User: A histidine sits among acidic residues in a loop of this target, a DUF433 domain-containing protein from Halobacteriales. What does a nanobody need to bind there?

Target: MSSVEVYGIVPGEESEIHDEPHIEGSRITVRYVYSQVEERGLRPESVADRYDLDLADVYAALTYYHRNPEVMGRVEKRRERLSEKAAEMTTLTPPHDRLRR

Starting nanobody: QVQLVETGGGLVQPGGSLRLSCAASGFTLSNYDMGWARQVPGKGLEWVSYIAVEEFTLYQSSVKGRFTISRDNAKSTVYLQMNSLKPEDTAVYYCARLKGGRSYESFFKNFAYWGQGTQVTVSS

Predicted structure:
Amino acid sequence: MSSVEVYGIVPGEESEIHDEPHIEGSRITVRYVYSQVEERGLRPESVADRYDLDLADVYAALTYYHRNPEVMGRVEKRRERLSEKAAEMTTLTPPHDRLRR
Amino acid sequence: QVQLVETGGGLVQPGGSLRLSCAASGFTLSNYDMGWARQVPGKGLEWVSYIAVEEFTLYQSSVKGRFTISRDNAKSTVYLQMNSLKPEDTAVYYCARLKGGRSYESFFKNFAYWGQGTQVTVSS
């Protein structure tokens, strides 16, 4: 799968932090920045300030989103599958320390 | 010394609402994925809701549309707004910190630390 590189954005497959494309050094994902700015209408400056990010990184995330529609489409489908899979879970394994109480 | 303290439980009639709070201390809340789980007496622990650091959320199907998880990192607090409550929602509710991972999918395995719980009872 090829993608268009954008400085300041780490592709998920190259990251130890997140499996989605994200801002370098942060768990703030490209998809999240897109949702705040373009879906909710927040100003890029407001997003940068709220999450203590450089404004340039916010614009880099938006650039990455629009330059990589196939990658971002796969991110959306993966999130949809996770939501469906989550509905199937019922029982958690209790944490070890709590079992001893 | 990680500490999670749940409050806001109580007795409520069916159809009512409660808001649970989870006060977190001993760690920086904004660095962690968080969640809620519940336990009905005589049954295993059941996950309820999940919220990522960047506020992506997941809900168990039985509560989706009725419950809303949120976080206020400045107050080091996680919330669970519970509306349209049913007798089946009666349980002890636990706030949990997850171990984290590269993928949202790992949350299913990673409820690693949780508080003492708060009782929610939904009864006529």
């Amino acid at each position: 799968m090829s993608s268009v590189e954008v400085y300041g954005i780490v592709p998920g497959e190259e990251s130890e932090i997140h499996d989605e494309p994200h801002i370098e050094g942060s768990r703030i994902t490209v998809r999240y920045v897109y949702s705040q700015v373009e879906e909710r209408g927040l100003r890029p400056e407001s997003v940068a300030d709220r999450y203590d990010l450089d404004l340039a990184d916010v614009y880099a995330a938006l650039t990455y989103y629009h330059r990589n529609p196939e990658v971002m489409g796969r991110v959306e489908k993966r999130r949809e599958r996770l939501s469906e899979k989550a509905a199937e879970m019922t029982t958690l394994t209790p944490p070890h320390d709590r079992l001893r109480r | 010394q990680v500490q999670l303290v749940e409050t806001g439980g109580g007795l409520v009639q069916p159809g009512g609402s409660l808001r649970l709070s989870c006060a977190a201390s001993g760690f920086t809340l904004s660095n962690y994925d968080m969640g809620w789980a519940r336990q009905v007496p005589g049954k295993g622990l059941e996950w309820v809701s999940y919220i990522a650091v960047e506020e992506f959320t997941l809900y168990q199907s039985s509560v989706k549309g009725r419950f809303t998880i949120s976080r206020d990192n400045a107050k080091s607090t996680v919330y669970l707004q519970m509306n349209s409550l049913k007798p089946e929602d009666t349980a002890v509710y636990y706030c949990a910190r997850l171990k984290g991972g590269r993928s949202y999918e790992s949350f299913f395995k990673n409820f690693a630390y949780w508080g003492q719980g708060t009782q929610v009872t939904v009864s006529s």

Expert: All structures and binding effects here are computed, and none is measured. With each chain numbered sequentially, that histidine is target H18. The nanobody's CDR3 lies against its loop, CDR2 and CDR3 share the helix around target L82, and framework residues meet target M89 to P95. Each candidate is compared with the baseline, the best design so far.

User: What does R102Q do in CDR3?

Expert: Predicted affinity falls. The arginine hydrogen-bonds to the backbone of target G12 and S15 and rests against E16, H18 and D19. The glutamine variant cannot be placed reliably, so its contacts are unknown.

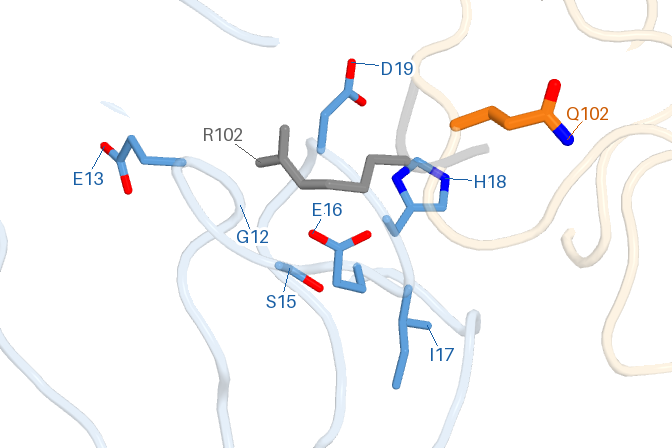
R102Q near target G12, S15 and D19, with the old side chain gray, the new one orange and target residues blue. Throughout, dashed lines are the polar contacts of just the one model drawn; only those that persist from model to model count as bonds in the text.

User: And E105Y, further along CDR3?

Expert: This candidate is inferior by the score. The glutamate lies against target L82, but the tyrosine variant has no dependable structure to explain the drop.

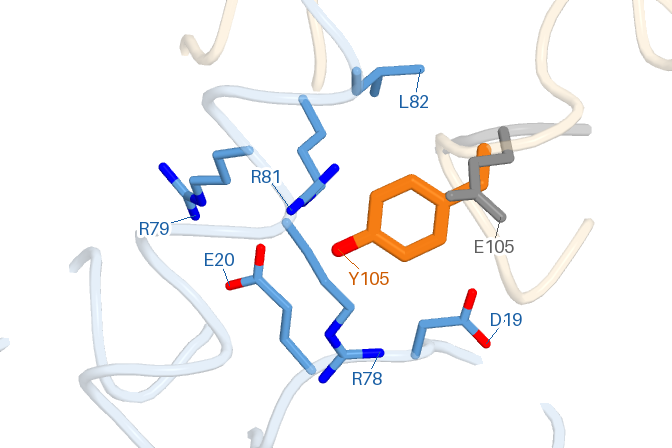
E105Y beside target R78, R79 and L82.

User: Suppose F56R in CDR2 is paired with E105T?

Expert: Predicted binding is reduced. Both original residues touch target L82, and binder F56 also meets target R79. An arginine might repel R79, but the new arrangement is uncertain and neither substitution is isolated.

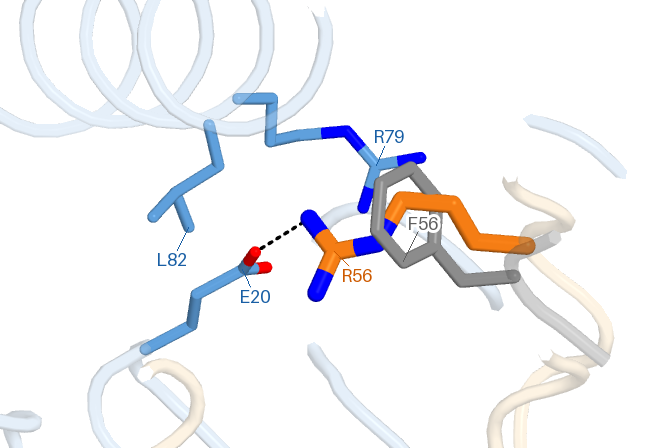
F56R with target E20, R79 and L82.

User: What about shortening a CDR2 acid with E54D?

Expert: Predicted affinity rises, and this becomes the baseline. The glutamate hydrogen-bonds to target H18. Aspartate instead bonds to target T29 and forms a salt bridge with R79, while staying against Y32. These gains may outweigh its closeness to negatively charged target E20.

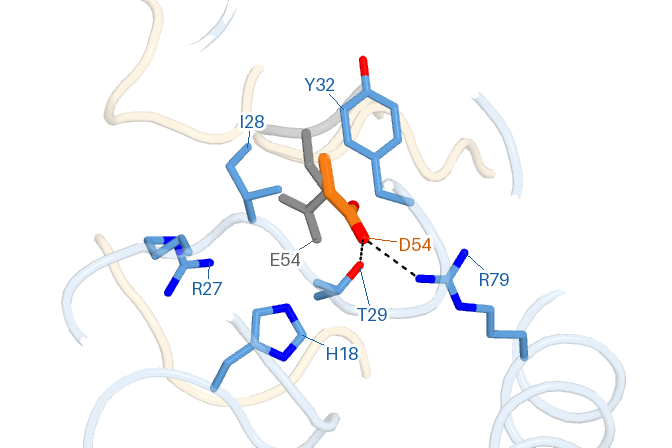
E54D among target H18, T29, Y32 and R79.

User: Does trimming further, with D54A, matter?

Expert: Predicted binding is essentially unchanged, so D54 stays. Alanine keeps only the contact with target Y32, and binder Y104 loses its hydrogen bond to target R79. Relief from repulsion by target E20 may offset the missing polar bonds.

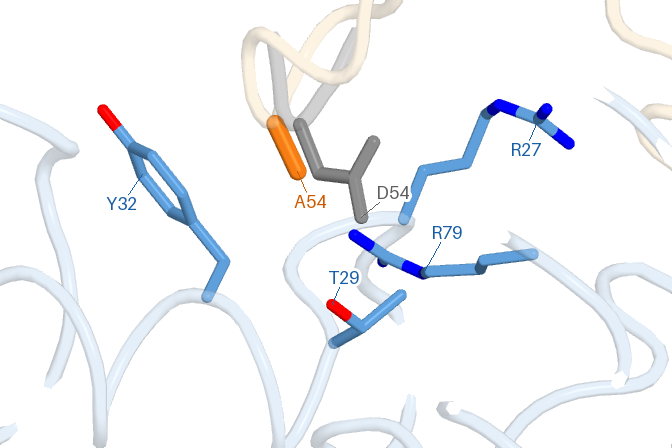
D54A near target T29, Y32 and R79.

User: How do R102K and Y104R fare together in CDR3?

Expert: They are predicted to destabilize the complex. Lysine preserves the hydrogen bonds to the target backbone. At binder position 104, arginine gains a salt bridge with target E20, but gives up the tyrosine's contact with L82 and brings positive charge near R79. That could be the cost, though the two effects cannot be separated.

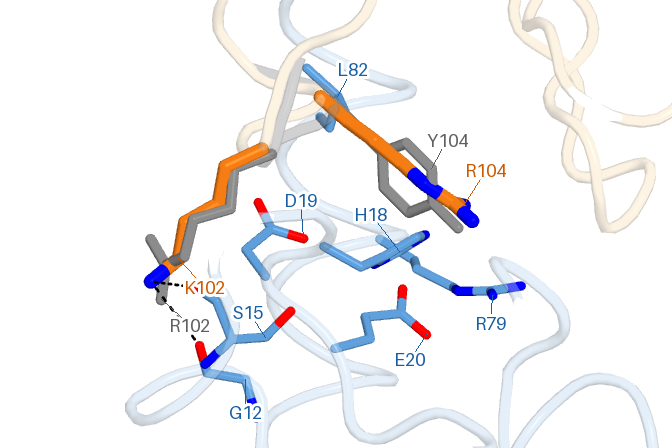
R102K and Y104R with target S15, E20, R79 and L82.

User: What happens with L58I in CDR2?

Expert: Predicted affinity decreases. Leucine touches target L82, S83 and A86, whereas isoleucine misses S83. Branching closer to the backbone probably fits this helix face less well.

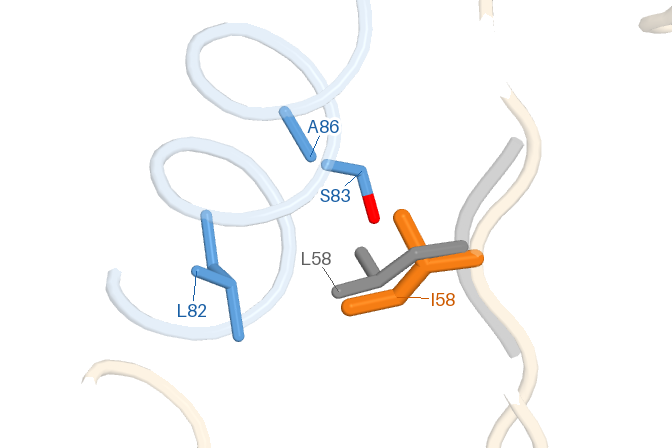
L58I against target L82, S83 and A86.

User: And F108V in CDR3?

Expert: The candidate is about level by the score and is not kept. Phenylalanine touches target M89 and valine touches L92 instead, apparently an even trade of hydrophobic contacts.

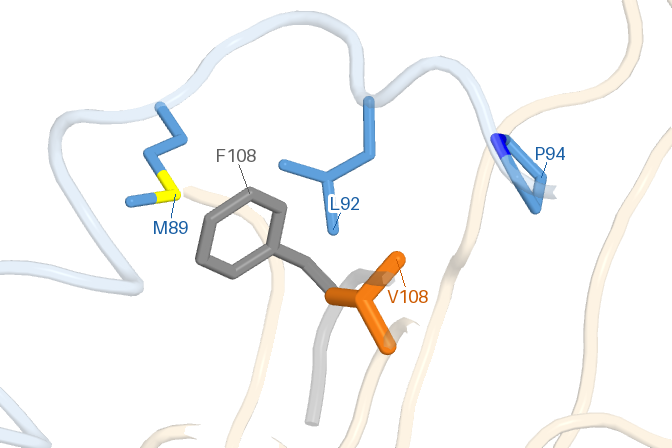
F108V near target M89 and L92.

User: What comes of D54F with the CDR3 substitution F107I?

Expert: Predicted binding is reduced. The new ring lies against target R27, I28, Y32 and Y51, but cannot make the aspartate's polar bonds. Binder F107 grazes target A86, while isoleucine finds no lasting partner. Either change could be responsible.

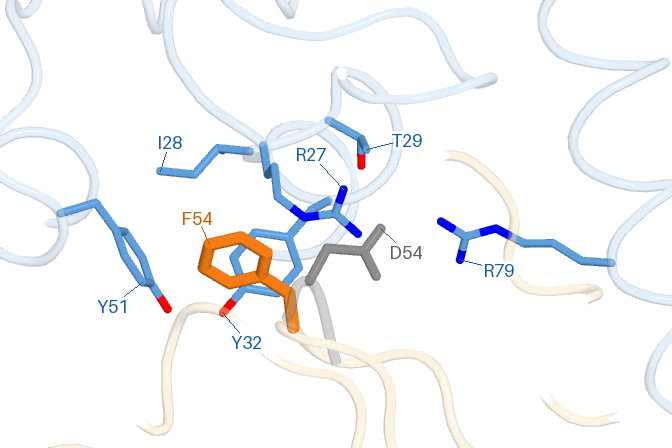
D54F among target R27, I28, Y32 and Y51.

User: How about D54L with S103T in CDR3?

Expert: Predicted affinity falls sharply. In the baseline, binder D54 bonds to target T29 and R79, and binder S103 to target D19. The candidate yields no trustworthy placement, so contacts cannot explain the size of the loss.

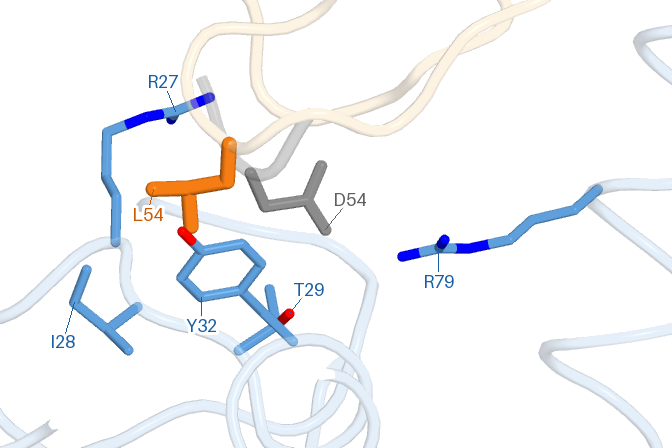
D54L beside target T29, Y32 and R79.

User: And D54V alone?

Expert: It is inferior by the score. Valine touches target I28 and Y32 but forfeits the bonds to T29 and R79. Alanine loses those too without penalty, so valine's branched shape may be the difficulty.

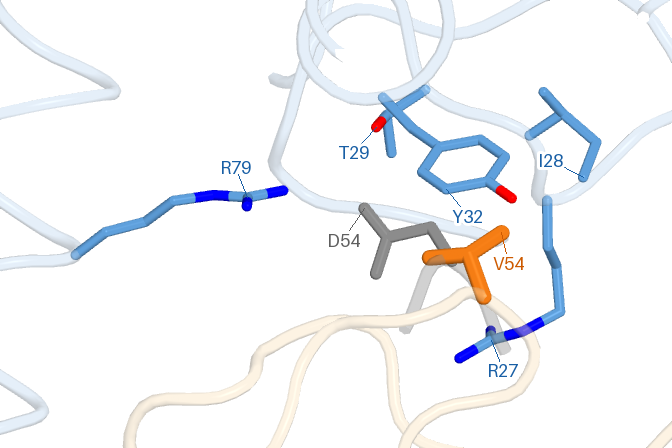
D54V with target I28, T29, Y32 and R79.

User: What does the neighbouring substitution V53Q do?

Expert: Predicted affinity holds about steady, and V53 remains. Both side chains rest on target R27, and glutamine adds a hydrogen bond to it. That bond may only repay the cost of taking a polar group out of water.

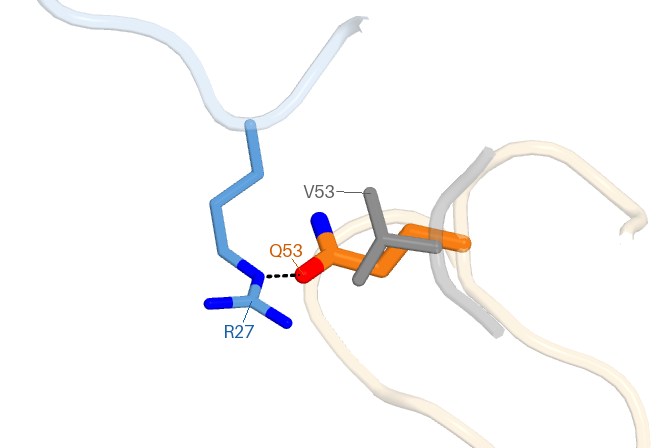
V53Q next to target R27.

User: How does R102Q behave with D54 in place?

Expert: Predicted affinity decreases. Glutamine retains the main-chain hydrogen bond with target D19 and still touches E16 and I17, but loses the bonds to G12 and S15 and the contact with H18. A long, positive side chain seems better suited to this acidic loop.

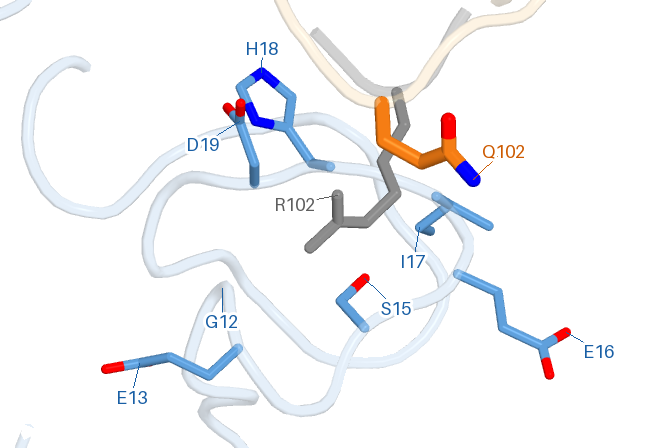
R102Q along target G12, S15, E16, I17, H18 and D19.

User: What about F108L?

Expert: This substitution is predicted to stabilize the complex and joins the baseline. Leucine reaches both target M89 and L92, where phenylalanine and valine each reach just one. Bridging them plausibly explains the gain, which comes although binder Y104 loses its hydrogen bond to target R79.

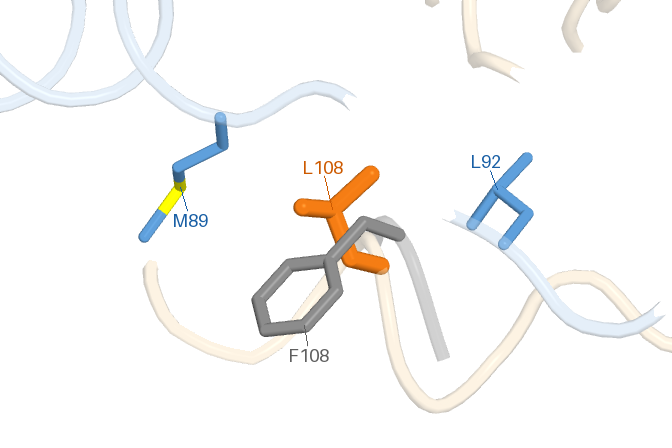
F108L with target M89 and L92.

User: What if D54V and L58I are combined?

Expert: Predicted binding is greatly reduced. Valine keeps only target Y32, and isoleucine only L82. Each was unfavorable alone, and their costs appear to accumulate, despite new bonds from binder E55 to target Q36 and R40.

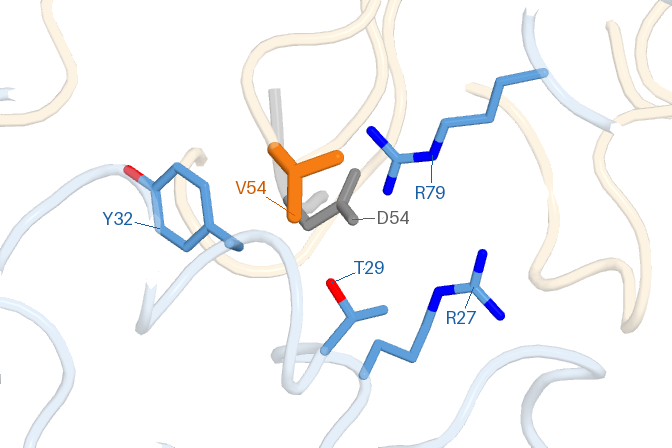
D54V near target R27, T29, Y32 and R79.

User: And F56L?

Expert: Predicted affinity falls. The phenylalanine ring lies against target R79 and L82, which leucine only brushes. The smaller side chain probably lacks the reach and flat surface to cover them.

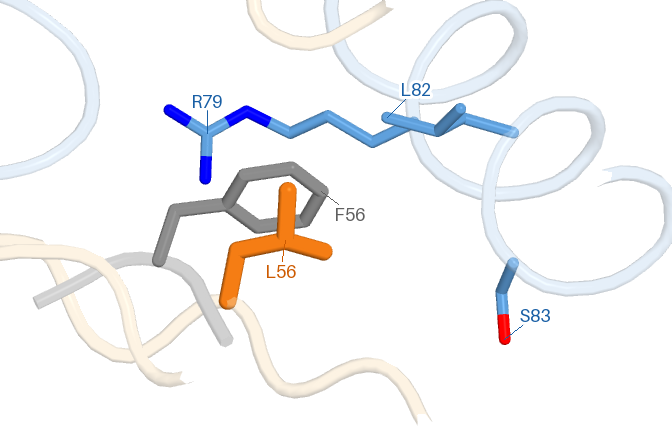
F56L beside target R79 and L82.

User: What do S30R in CDR1 and G100P in CDR3 do together?

Expert: Predicted affinity increases, and both are carried forward. Unlike serine, the arginine reaches target R50 and D52, though only faintly. Neither glycine nor proline makes a lasting target contact, and binder W47 loses its packing against target M89. Proline might stiffen CDR3, but the contacts do not explain the gain, and neither substitution can take sole credit.

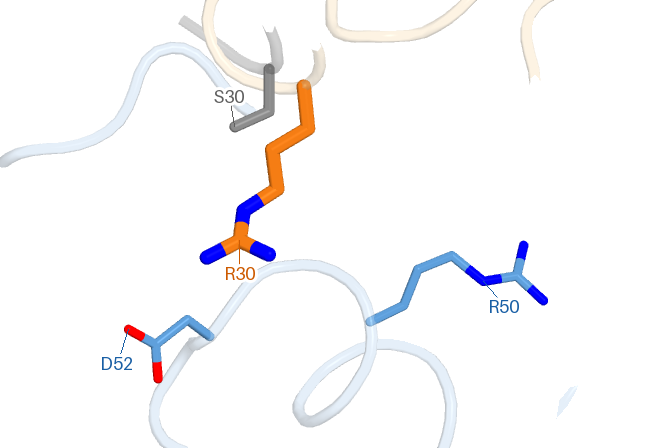
S30R near target R50 and D52.

User: Which design is best overall?

Expert: The one carrying S30R, E54D, G100P and F108L. It is far superior to the start by the score, and its interface is predicted with moderate confidence.

Its sequence: QVQLVETGGGLVQPGGSLRLSCAASGFTLRNYDMGWARQVPGKGLEWVSYIAVDEFTLYQSSVKGRFTISRDNAKSTVYLQMNSLKPEDTAVYYCARLKPGRSYESFLKNFAYWGQGTQVTVSS

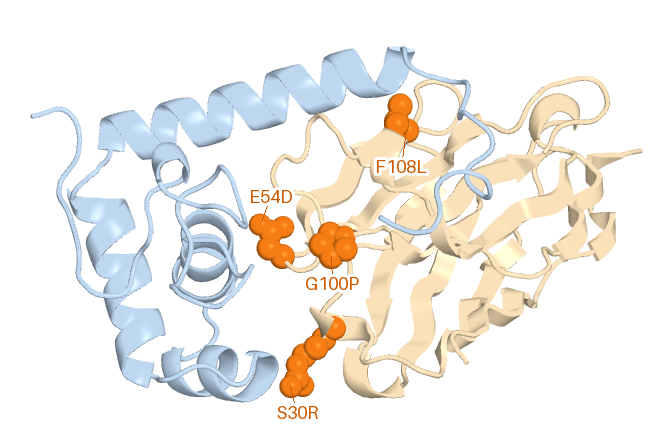
The final complex, with the target pale blue, the binder pale orange and side chains that differ from the start as orange spheres.

User: So what does this target want from a binder?

Expert: At the acidic loop around target H18, the predictions favor long, positive R102 on the binder, accompanied by S103 and Y104. Along the helix bearing target L82, they favor aromatic F56 and leucine at binder position 58. Leucine at binder 108 spans target M89 and L92, beside framework residues L45, W47 and W114, which contact the target but were never varied. Binder position 54 does best with a small side chain: aspartate, which bonds to target T29 and R79, or alanine, which does about as well.

The predictions disfavor glutamine at binder 102, tyrosine at 105, leucine at 56, valine at 54 and isoleucine at 58, and especially those last two together.